# Shaping a minibinder against an NLRP3-like protein

The starting design is a helical minibinder of 67 residues. Its target is NACHT, LRR and PYD domains-containing protein 3-like from Elasmobranchii (sharks and rays), possibly a single domain of it.

Target sequence: MDSDEHVRILQSLSDQLGRNELGDSGVKLVSAALGNPDCKIQELGLWDNDLTDSCTDYLSTALSTNRSLTELNLGKNKLGDSGVKLLSAALRNPDCKIQKLHLDDVGLTDSCTEDLVSALSTNRSLTDLNLGLNSFTDRSVPALRSLILTRRSLKRIWLMGNRFSSNGKRHVESLRESRPGLSVGV

Starting design: MSKMEKEMLKIAKKKAKKYGKNLLYKLEQYVDYLFENNEEFVETFDEDEDDYDKAEKFIDELIKKLR

Folding the sequences together gives this model.
Amino acid sequence: MDSDEHVRILQSLSDQLGRNELGDSGVKLVSAALGNPDCKIQELGLWDNDLTDSCTDYLSTALSTNRSLTELNLGKNKLGDSGVKLLSAALRNPDCKIQKLHLDDVGLTDSCTEDLVSALSTNRSLTDLNLGLNSFTDRSVPALRSLILTRRSLKRIWLMGNRFSSNGKRHVESLRESRPGLSVGV
Amino acid sequence: MSKMEKEMLKIAKKKAKKYGKNLLYKLEQYVDYLFENNEEFVETFDEDEDDYDKAEKFIDELIKKLR
Repeated sequence: MDSDEHVRILQSLSDQLGRNELGDSGVKLVSAALGNPDCKIQELGLWDNDLTDSCTDYLSTALSTNRSLTELNLGKNKLGDSGVKLLSAALRNPDCKIQKLHLDDVGLTDSCTEDLVSALSTNRSLTDLNLGLNSFTDRSVPALRSLILTRRSLKRIWLMGNRFSSNGKRHVESLRESRPGLSVGV
Repeated sequence: MSKMEKEMLKIAKKKAKKYGKNLLYKLEQYVDYLFENNEEFVETFDEDEDDYDKAEKFIDELIKKLR
């Protein structure tokens, strides 16, 4: 399948993506198209598509090379803490264009927080990050505060539906005082 | 506000009553977020605005995660 054919297939899938059940074959096709240097897809929605770590190698490779995506929705999939590994190379790439990243309800715990901060440590493209409906606790608050304070491009972070105490929530919300215009949902 | 969003908020109010105002606030904020920011979610639920059983199941799932 040549590069023009890959681009046409991905553009057709992008028009129809949503609550489609892609399966392994669909993720492989999407990944091949994303990895094409001529890819022009800017928004990819894989929300609620039964993705697990069994399909993530294809997607991880494609995301590490893709330079067209500005929005990626991986929410409501059972990625687990390994989902941060899926995105690490892409987010570290200085040419990364991803601005909006949805990782809500993907099974994240405090075990991935250091990896998440590391993956984002040099990223300058991300403006919106949804980490809602995961299992972060107050143990992650210092690292999440550090992430928000050092990622100056980040304008919006959603952390609702995690397991923060009232005190943890206040510590995250107080970042608005240091970052004018920051939107924090906790 | 779409008919489905209004219905989900009605369901949320009814079901959250016994759990208190904090849960209702979280539900309202997250439902509003999804309708504003998740095109795949909107497409899924706006396709059949009268499927209240689907909406109720989704709200039940959110309550389990937000409690």

The binder lies across a surface made largely of strands and loops. Its second helix sets Tyr30 and Tyr33 against target residues including Asp104, Leu133 and Trp158. Binder Asn38, Phe41 and Phe58 gather around target Trp47, while the end of the fourth helix reaches target Asp105 and Leu133.

Every structure and outcome here is computed, with no experiment to confirm it. Each round makes two substitutions in the best design so far and is compared with that design.

## Tyr30 to Glu and Glu40 to Asp

What happens when binder Tyr30 becomes Glu and Glu40 becomes Asp?

Predicted affinity decreases sharply. Tyr30 normally hydrogen-bonds to target Asp104, and Glu40 to target Asn73 and the Gly45 backbone. The variant cannot be placed reliably. An acid facing target Asp104 may be repelled, and the shorter Asp may not reach its partners.

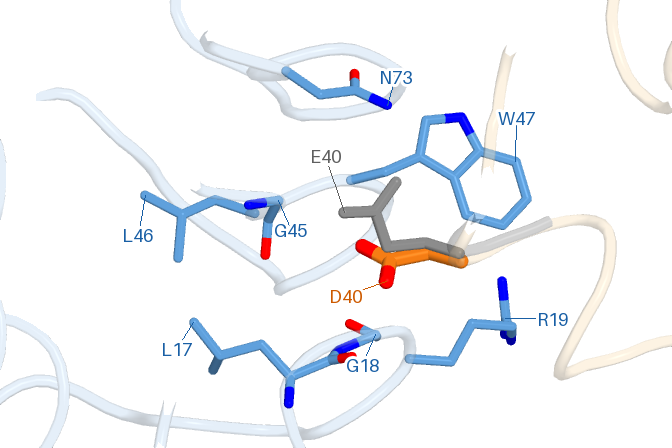
Glu40 to Asp laid onto the earlier pose, with the old side chain gray, the new one orange, and target residues including Gly45, Trp47 and Asn73 blue. Each close-up shows one of several predicted models, with close polar atoms joined by dashes; the text goes by what most predictions agree on, which may be fewer bonds.

## Lys26 to Glu and Thr44 to Lys

How does the design respond to Lys26 to Glu with Thr44 to Lys?

The modelled interface improves, and both substitutions are carried forward. Lys26 sits near the like-charged target Lys169, whereas Glu26 forms a salt bridge with it. Position 44 trades packing against target Arg19 for a salt bridge to target Asp48. Either new charge pair could account for the gain.

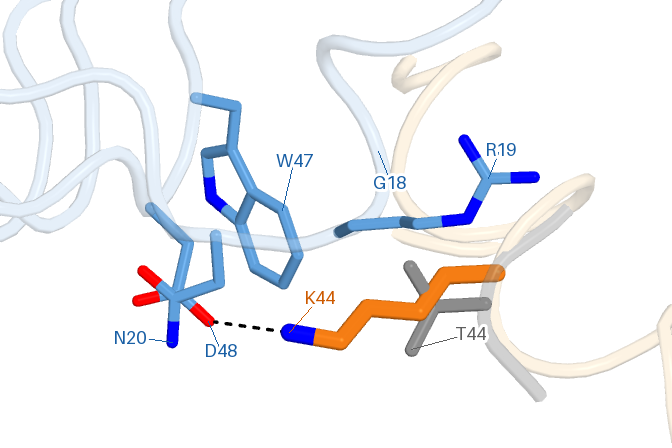
Thr44 to Lys beside target Arg19, Trp47 and Asp48.

## Tyr33 to Met and Leu66 to Thr

What follows from Tyr33 to Met and Leu66 to Thr?

Predicted affinity is lower, and the binder sits differently. Tyr33's hydrogen bonds to target His102 and Asn130 give way to Met33 resting on target Leu133. Position 66 moves from target Leu133 and Gly161 to target Trp158 and Ser183, which apparently does not compensate.

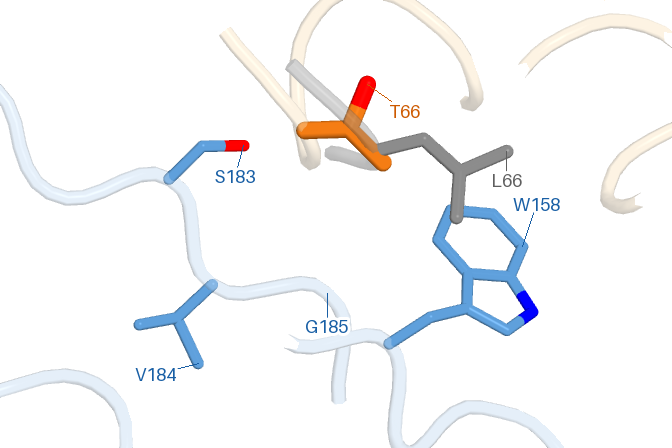
Leu66 to Thr near target Trp158 and Ser183, with the old binder laid onto the new pose.

## Tyr33 to Ala and Leu62 to Met

How does Tyr33 to Ala fare alongside Leu62 to Met?

The pair is computed to be strongly unfavorable, leaving no dependable binding pose. Alanine has neither the hydroxyl that bonds to target His102 and Asn130 nor a ring to lay against target Trp158. Leu62 only grazes target Leu133, so the lost tyrosine is the likelier cause, though it is not isolated.

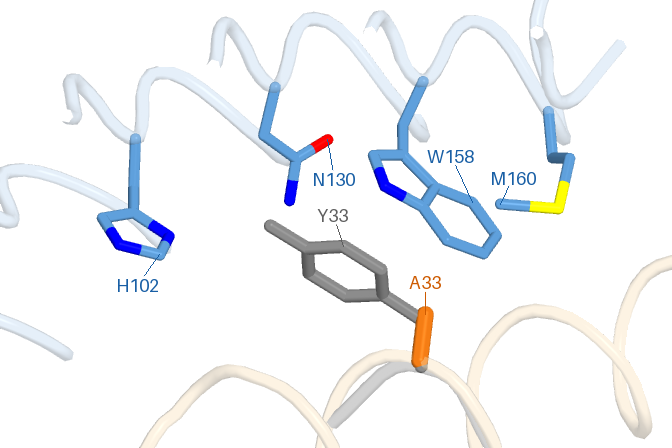
Tyr33 to Ala on the earlier pose, with target His102, Asn130 and Trp158.

## Glu39 to His and Phe58 to Val

What do Glu39 to His and Phe58 to Val do?

The variant scores far below the best design so far, and its placement is uncertain. Histidine removes a negative charge near target Glu43, which ought to help. However, Phe58 lies against target Trp47 and Lys76, and a small valine may leave that space unfilled.

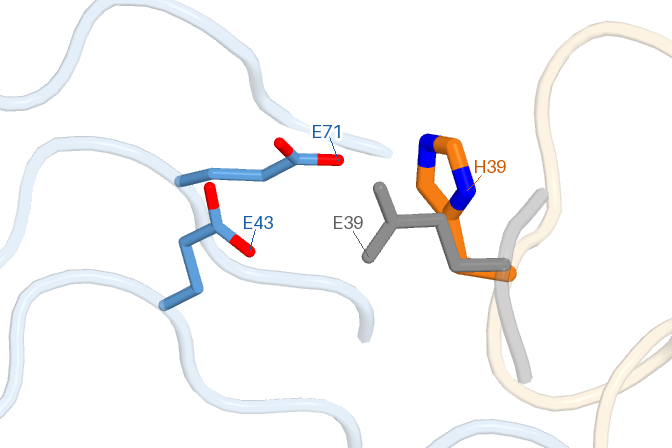
Glu39 to His on the earlier pose, near target Glu43 and Glu71.

## Asn38 to Phe and Leu62 to Lys

What if Asn38 becomes Phe and Leu62 becomes Lys?

The modelled interface deteriorates badly, with no clear pose remaining. Asn38, in a binder loop, touches target Trp47 and hydrogen-bonds to target Asn73. Phenylalanine is bulkier and cannot make that bond. Lys62 may also put a charge where the binder needs hydrophobic packing.

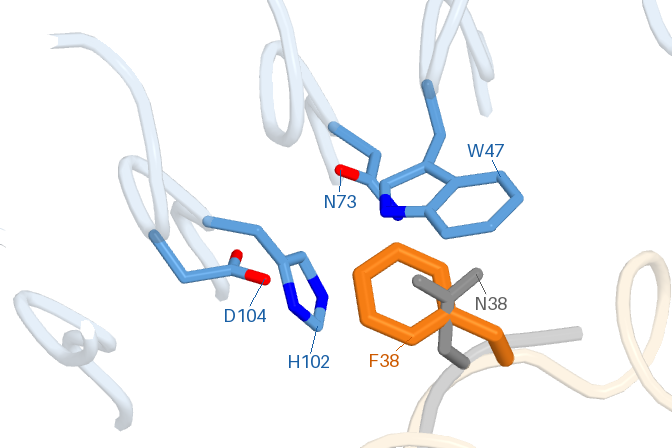
Asn38 to Phe on the earlier pose, among target Trp47, Asn73, His102 and Asp104.

## Glu39 to Lys and Lys64 to Glu

What comes of two charge reversals, Glu39 to Lys and Lys64 to Glu?

Predicted affinity increases, and both are kept. Lys39 turns a like-charge encounter with target Glu43 into a salt bridge, although binder Glu40 loses its bond to the target Gly45 backbone. Position 64 has no lasting target contact in either form, making Lys39 the more plausible, but unproven, contributor.

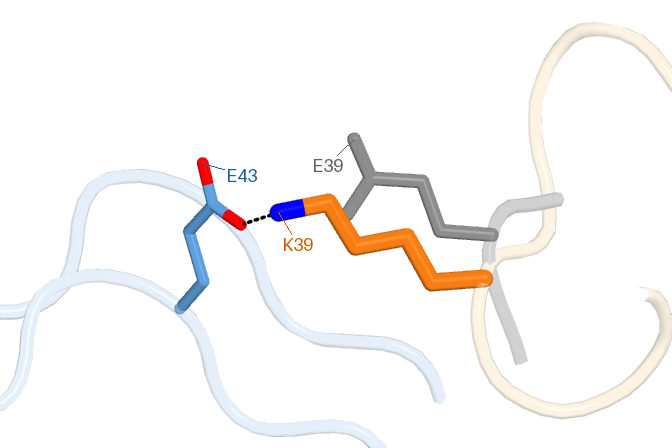
Glu39 to Lys beside target Glu43.

## Gln29 to Glu and Leu34 to Phe

Where do Gln29 to Glu and Leu34 to Phe leave the design?

Predicted affinity is much lower, and no trustworthy pose emerges. Gln29 rests on target Trp158 and Met160, nonpolar neighbors that may suit a charge poorly. Leu34 only brushes target Asp104, but a larger ring there could disturb the binder's own packing.

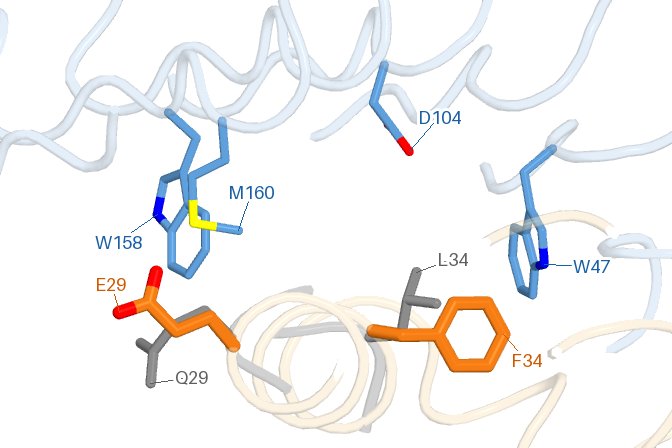
Gln29 to Glu and Leu34 to Phe, with target Trp47, Asp104, Trp158 and Met160.

## Glu40 to Gln and Leu66 to Ala

What is the effect of Glu40 to Gln with Leu66 to Ala?

The combination is computed to be unfavorable. Position 40 exchanges its bond to target Asn73 for bonds to the backbone of target Gly45, Leu46 and Trp47. Ala66 gives up leucine's contact with target Gly161. Binder Asn38 also loses its bond to target Asn73, and binder Tyr25 leaves target Met160. These losses seem to outweigh the new contacts.

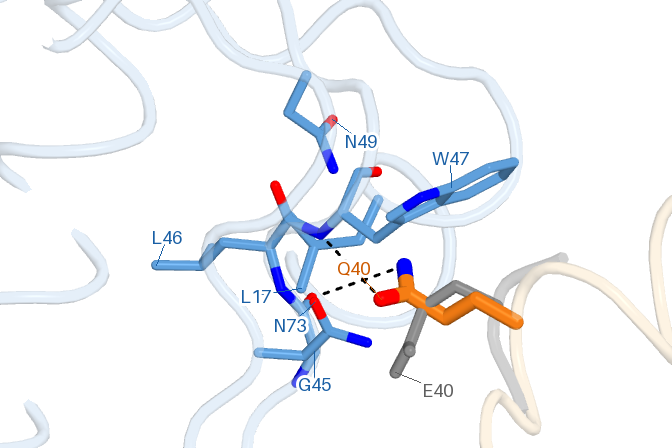
Glu40 to Gln beside target Gly45, Leu46, Trp47 and Asn73.

## Glu40 to His and Arg67 to Asp

How do Glu40 to His and Arg67 to Asp play out?

Predicted affinity decreases. His40 bonds to the target Gly45 backbone but lacks glutamate's contacts with target Trp47 and Asn73. Arg67 skims target Arg163, and Asp67 forms no stable contact despite its complementary charge, perhaps because the chain end is mobile.

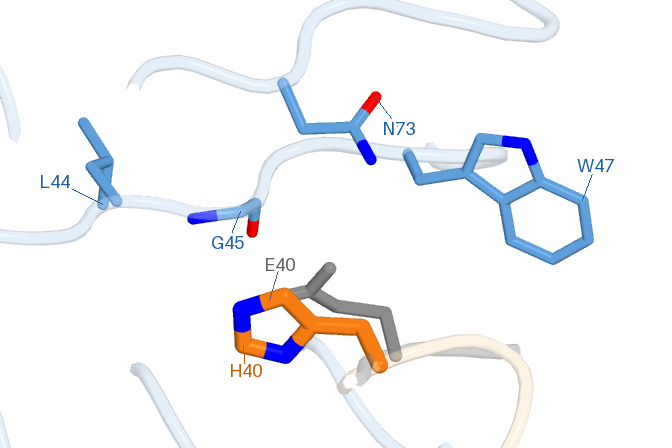
Glu40 to His near target Gly45, Trp47 and Asn73.

## Glu61 to Ala and Lys65 to Val

What results from Glu61 to Ala and Lys65 to Val?

Predicted affinity falls steeply, and the binder's position becomes unclear. Glu61 pairs with target Lys76, and Lys65 with target Asp105. Neither replacement can form a salt bridge, so the fourth helix probably loses much of its hold.

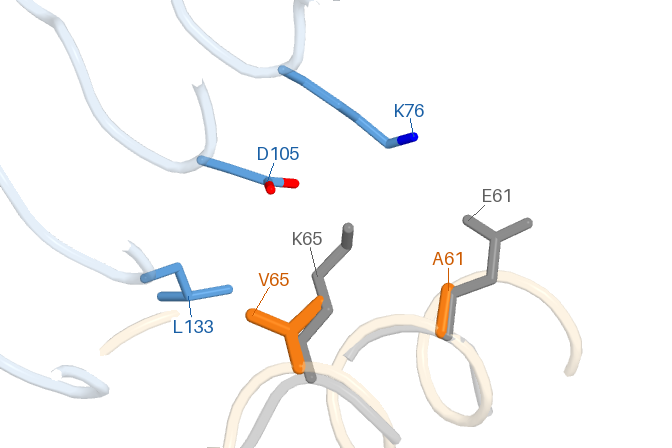
Glu61 to Ala and Lys65 to Val on the earlier pose, with target Lys76, Asp105 and Leu133.

## Tyr25 to Asp and Arg67 to Gln

What happens with Tyr25 to Asp and Arg67 to Gln?

The variant scores far above the best design so far and replaces it. The substituted residues explain little directly: Asp25 gives up tyrosine's packing on target Met160 and just reaches target Val186, while position 67 still only skims target Arg163.

The gain may come from their neighbors settling closer. Binder Glu26 and Gln29 now hydrogen-bond to the backbone of target Gly161 and Val186, respectively, and binder Tyr33 presses against target His102.

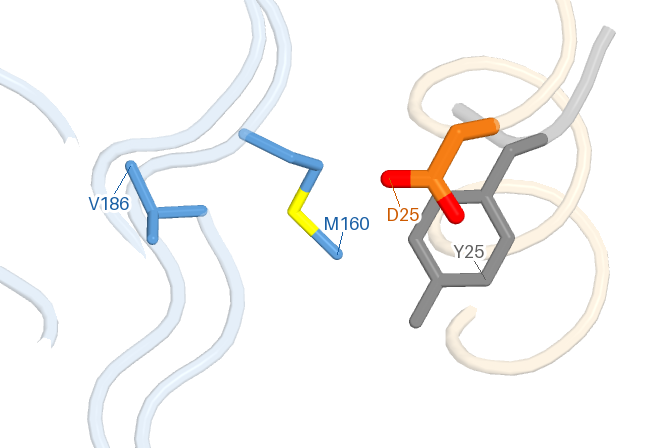
Tyr25 to Asp near target Met160 and Val186.

## Tyr30 to Lys and Glu40 to Asp

How does the binder take Tyr30 to Lys with Glu40 to Asp?

The modelled interface deteriorates severely, leaving no credible pose. Lysine could in principle pair with target Asp104, but lacks the ring that covers target Leu133 and Met160. Asp40 may fall short of target Asn73. Since the first round also includes Asp40, neither round separates the two positions.

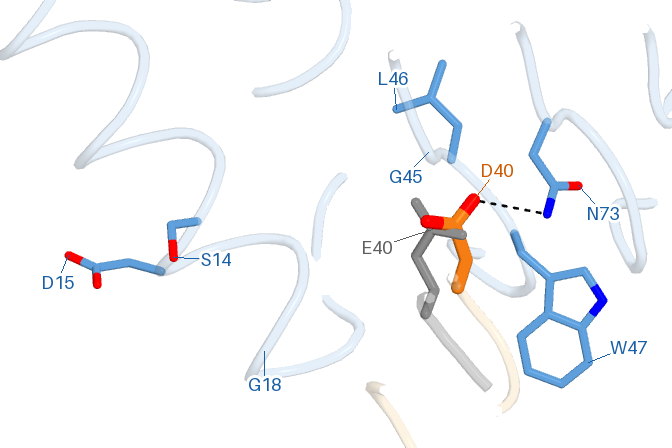
Glu40 to Asp with target Gly18, Gly45, Trp47 and Asn73.

## Asn22 to Met and Phe41 to Leu

What if Asn22 becomes Met and Phe41 becomes Leu?

Predicted affinity is far lower, and the complex cannot be modelled with confidence. Asn22 hardly meets target Lys169, whereas Phe41 lies against target Trp47. Leucine may be a poor stand-in for that aromatic contact, though Met22 could share responsibility.

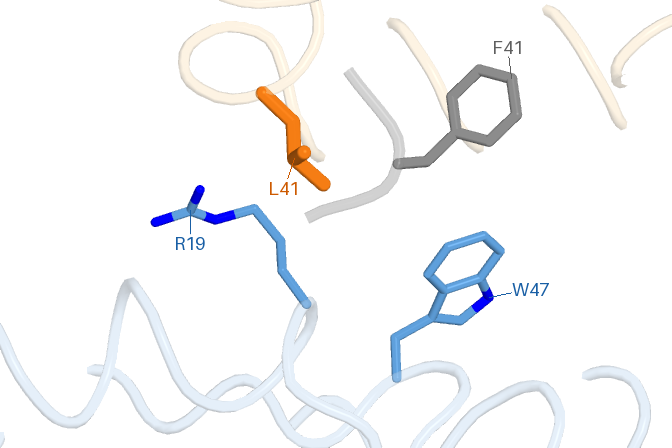
Phe41 to Leu on the earlier pose, beside target Arg19 and Trp47.

## Tyr30 to Phe and Glu47 to Leu

What do Tyr30 to Phe and Glu47 to Leu change in the binder?

Together they are computed to be highly unfavorable. Phe30 still touches target Leu133 and Met160 but has no hydroxyl for target Asp104, and Leu47 loses a salt bridge to target Arg19. The bonds from binder Glu26 and Gln29 to the target backbone also vanish. A new bridge from binder Lys39 to target Glu71 apparently cannot offset this.

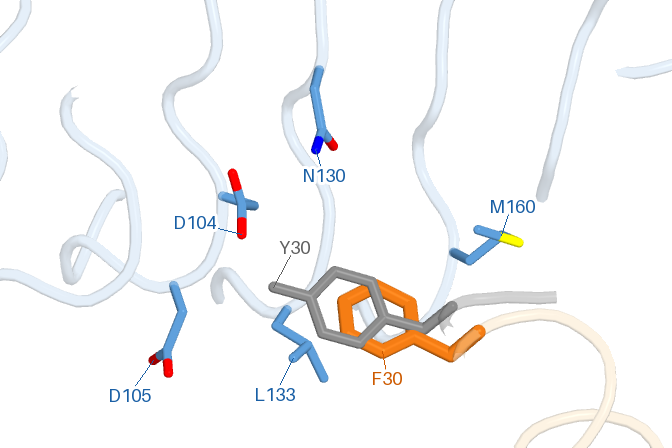
Tyr30 to Phe among target Asp104, Leu133 and Met160.

## Gln29 to Met and Lys44 to Tyr

How does Gln29 to Met fare with Lys44 to Tyr?

Predicted affinity decreases greatly. Met29 stays against target Met160 but cannot keep the bond to the target Val186 backbone. Tyr44 leans on target Arg19, losing lysine's bridge to target Asp48. Binder Glu26 and Tyr33 shed contacts too, suggesting that packing alone does not replace these polar links.

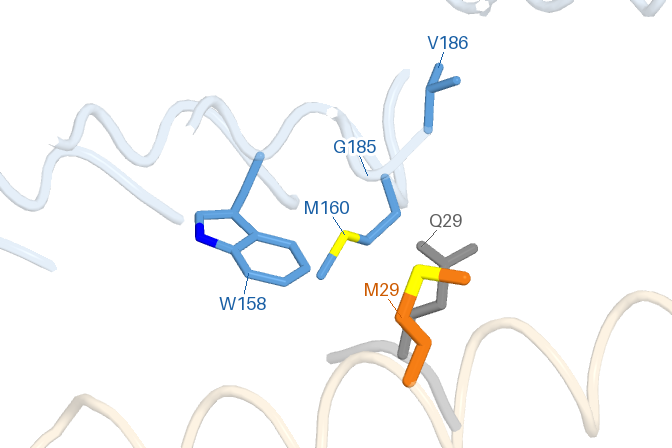
Gln29 to Met near target Trp158, Met160 and Val186.

## The best design and what this target wants

The best design comes from the twelfth round, and its predicted affinity is far higher than that of the start, with a confidently modelled interface. It carries Tyr25 to Asp, Lys26 to Glu, Glu39 to Lys, Thr44 to Lys, Lys64 to Glu and Arg67 to Gln.

Final design: MSKMEKEMLKIAKKKAKKYGKNLLDELEQYVDYLFENNKEFVEKFDEDEDDYDKAEKFIDELIEKLQ

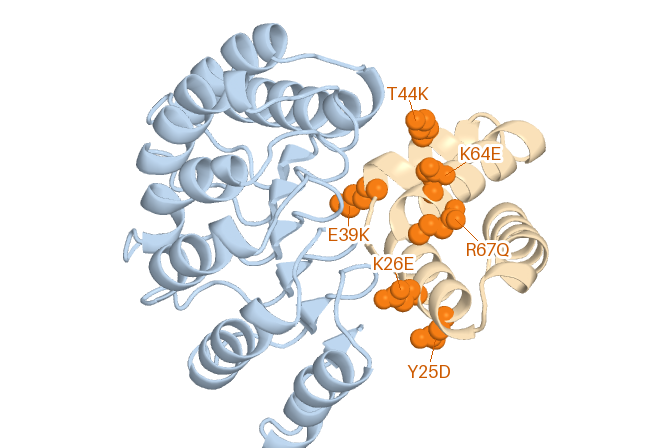
The whole final complex, with the target pale blue, the binder pale orange and the side chains that differ from the start as orange spheres.

The predictions favor an aromatic center that also makes hydrogen bonds: binder Tyr30 at target Asp104 and Leu133, and binder Tyr33 at target His102, Asn130 and Trp158. Around target Trp47, they favor binder Phe41 and Phe58, with Asn38 and Glu40 bonding to target Asn73. Binder Gln29 offers an amide to the target backbone, and binder Leu66 supplies hydrophobic bulk against target Leu133.

Around this center, they favor complementary charges. Glutamates at binder positions 26 and 61 meet target Lys169 and Lys76, while those at 43 and 47 meet target Arg19. Lysines at binder positions 39, 44 and 65 meet target Glu43, Asp48 and Asp105. Binder Asp25 and Gln67 are favored as a pair despite scant direct contact.

The predictions argue against shrinking the central aromatics, replacing binder Glu40, facing like charges, or trading polar links for nonpolar side chains. Because every substitution comes with a partner, each single-position preference remains an inference.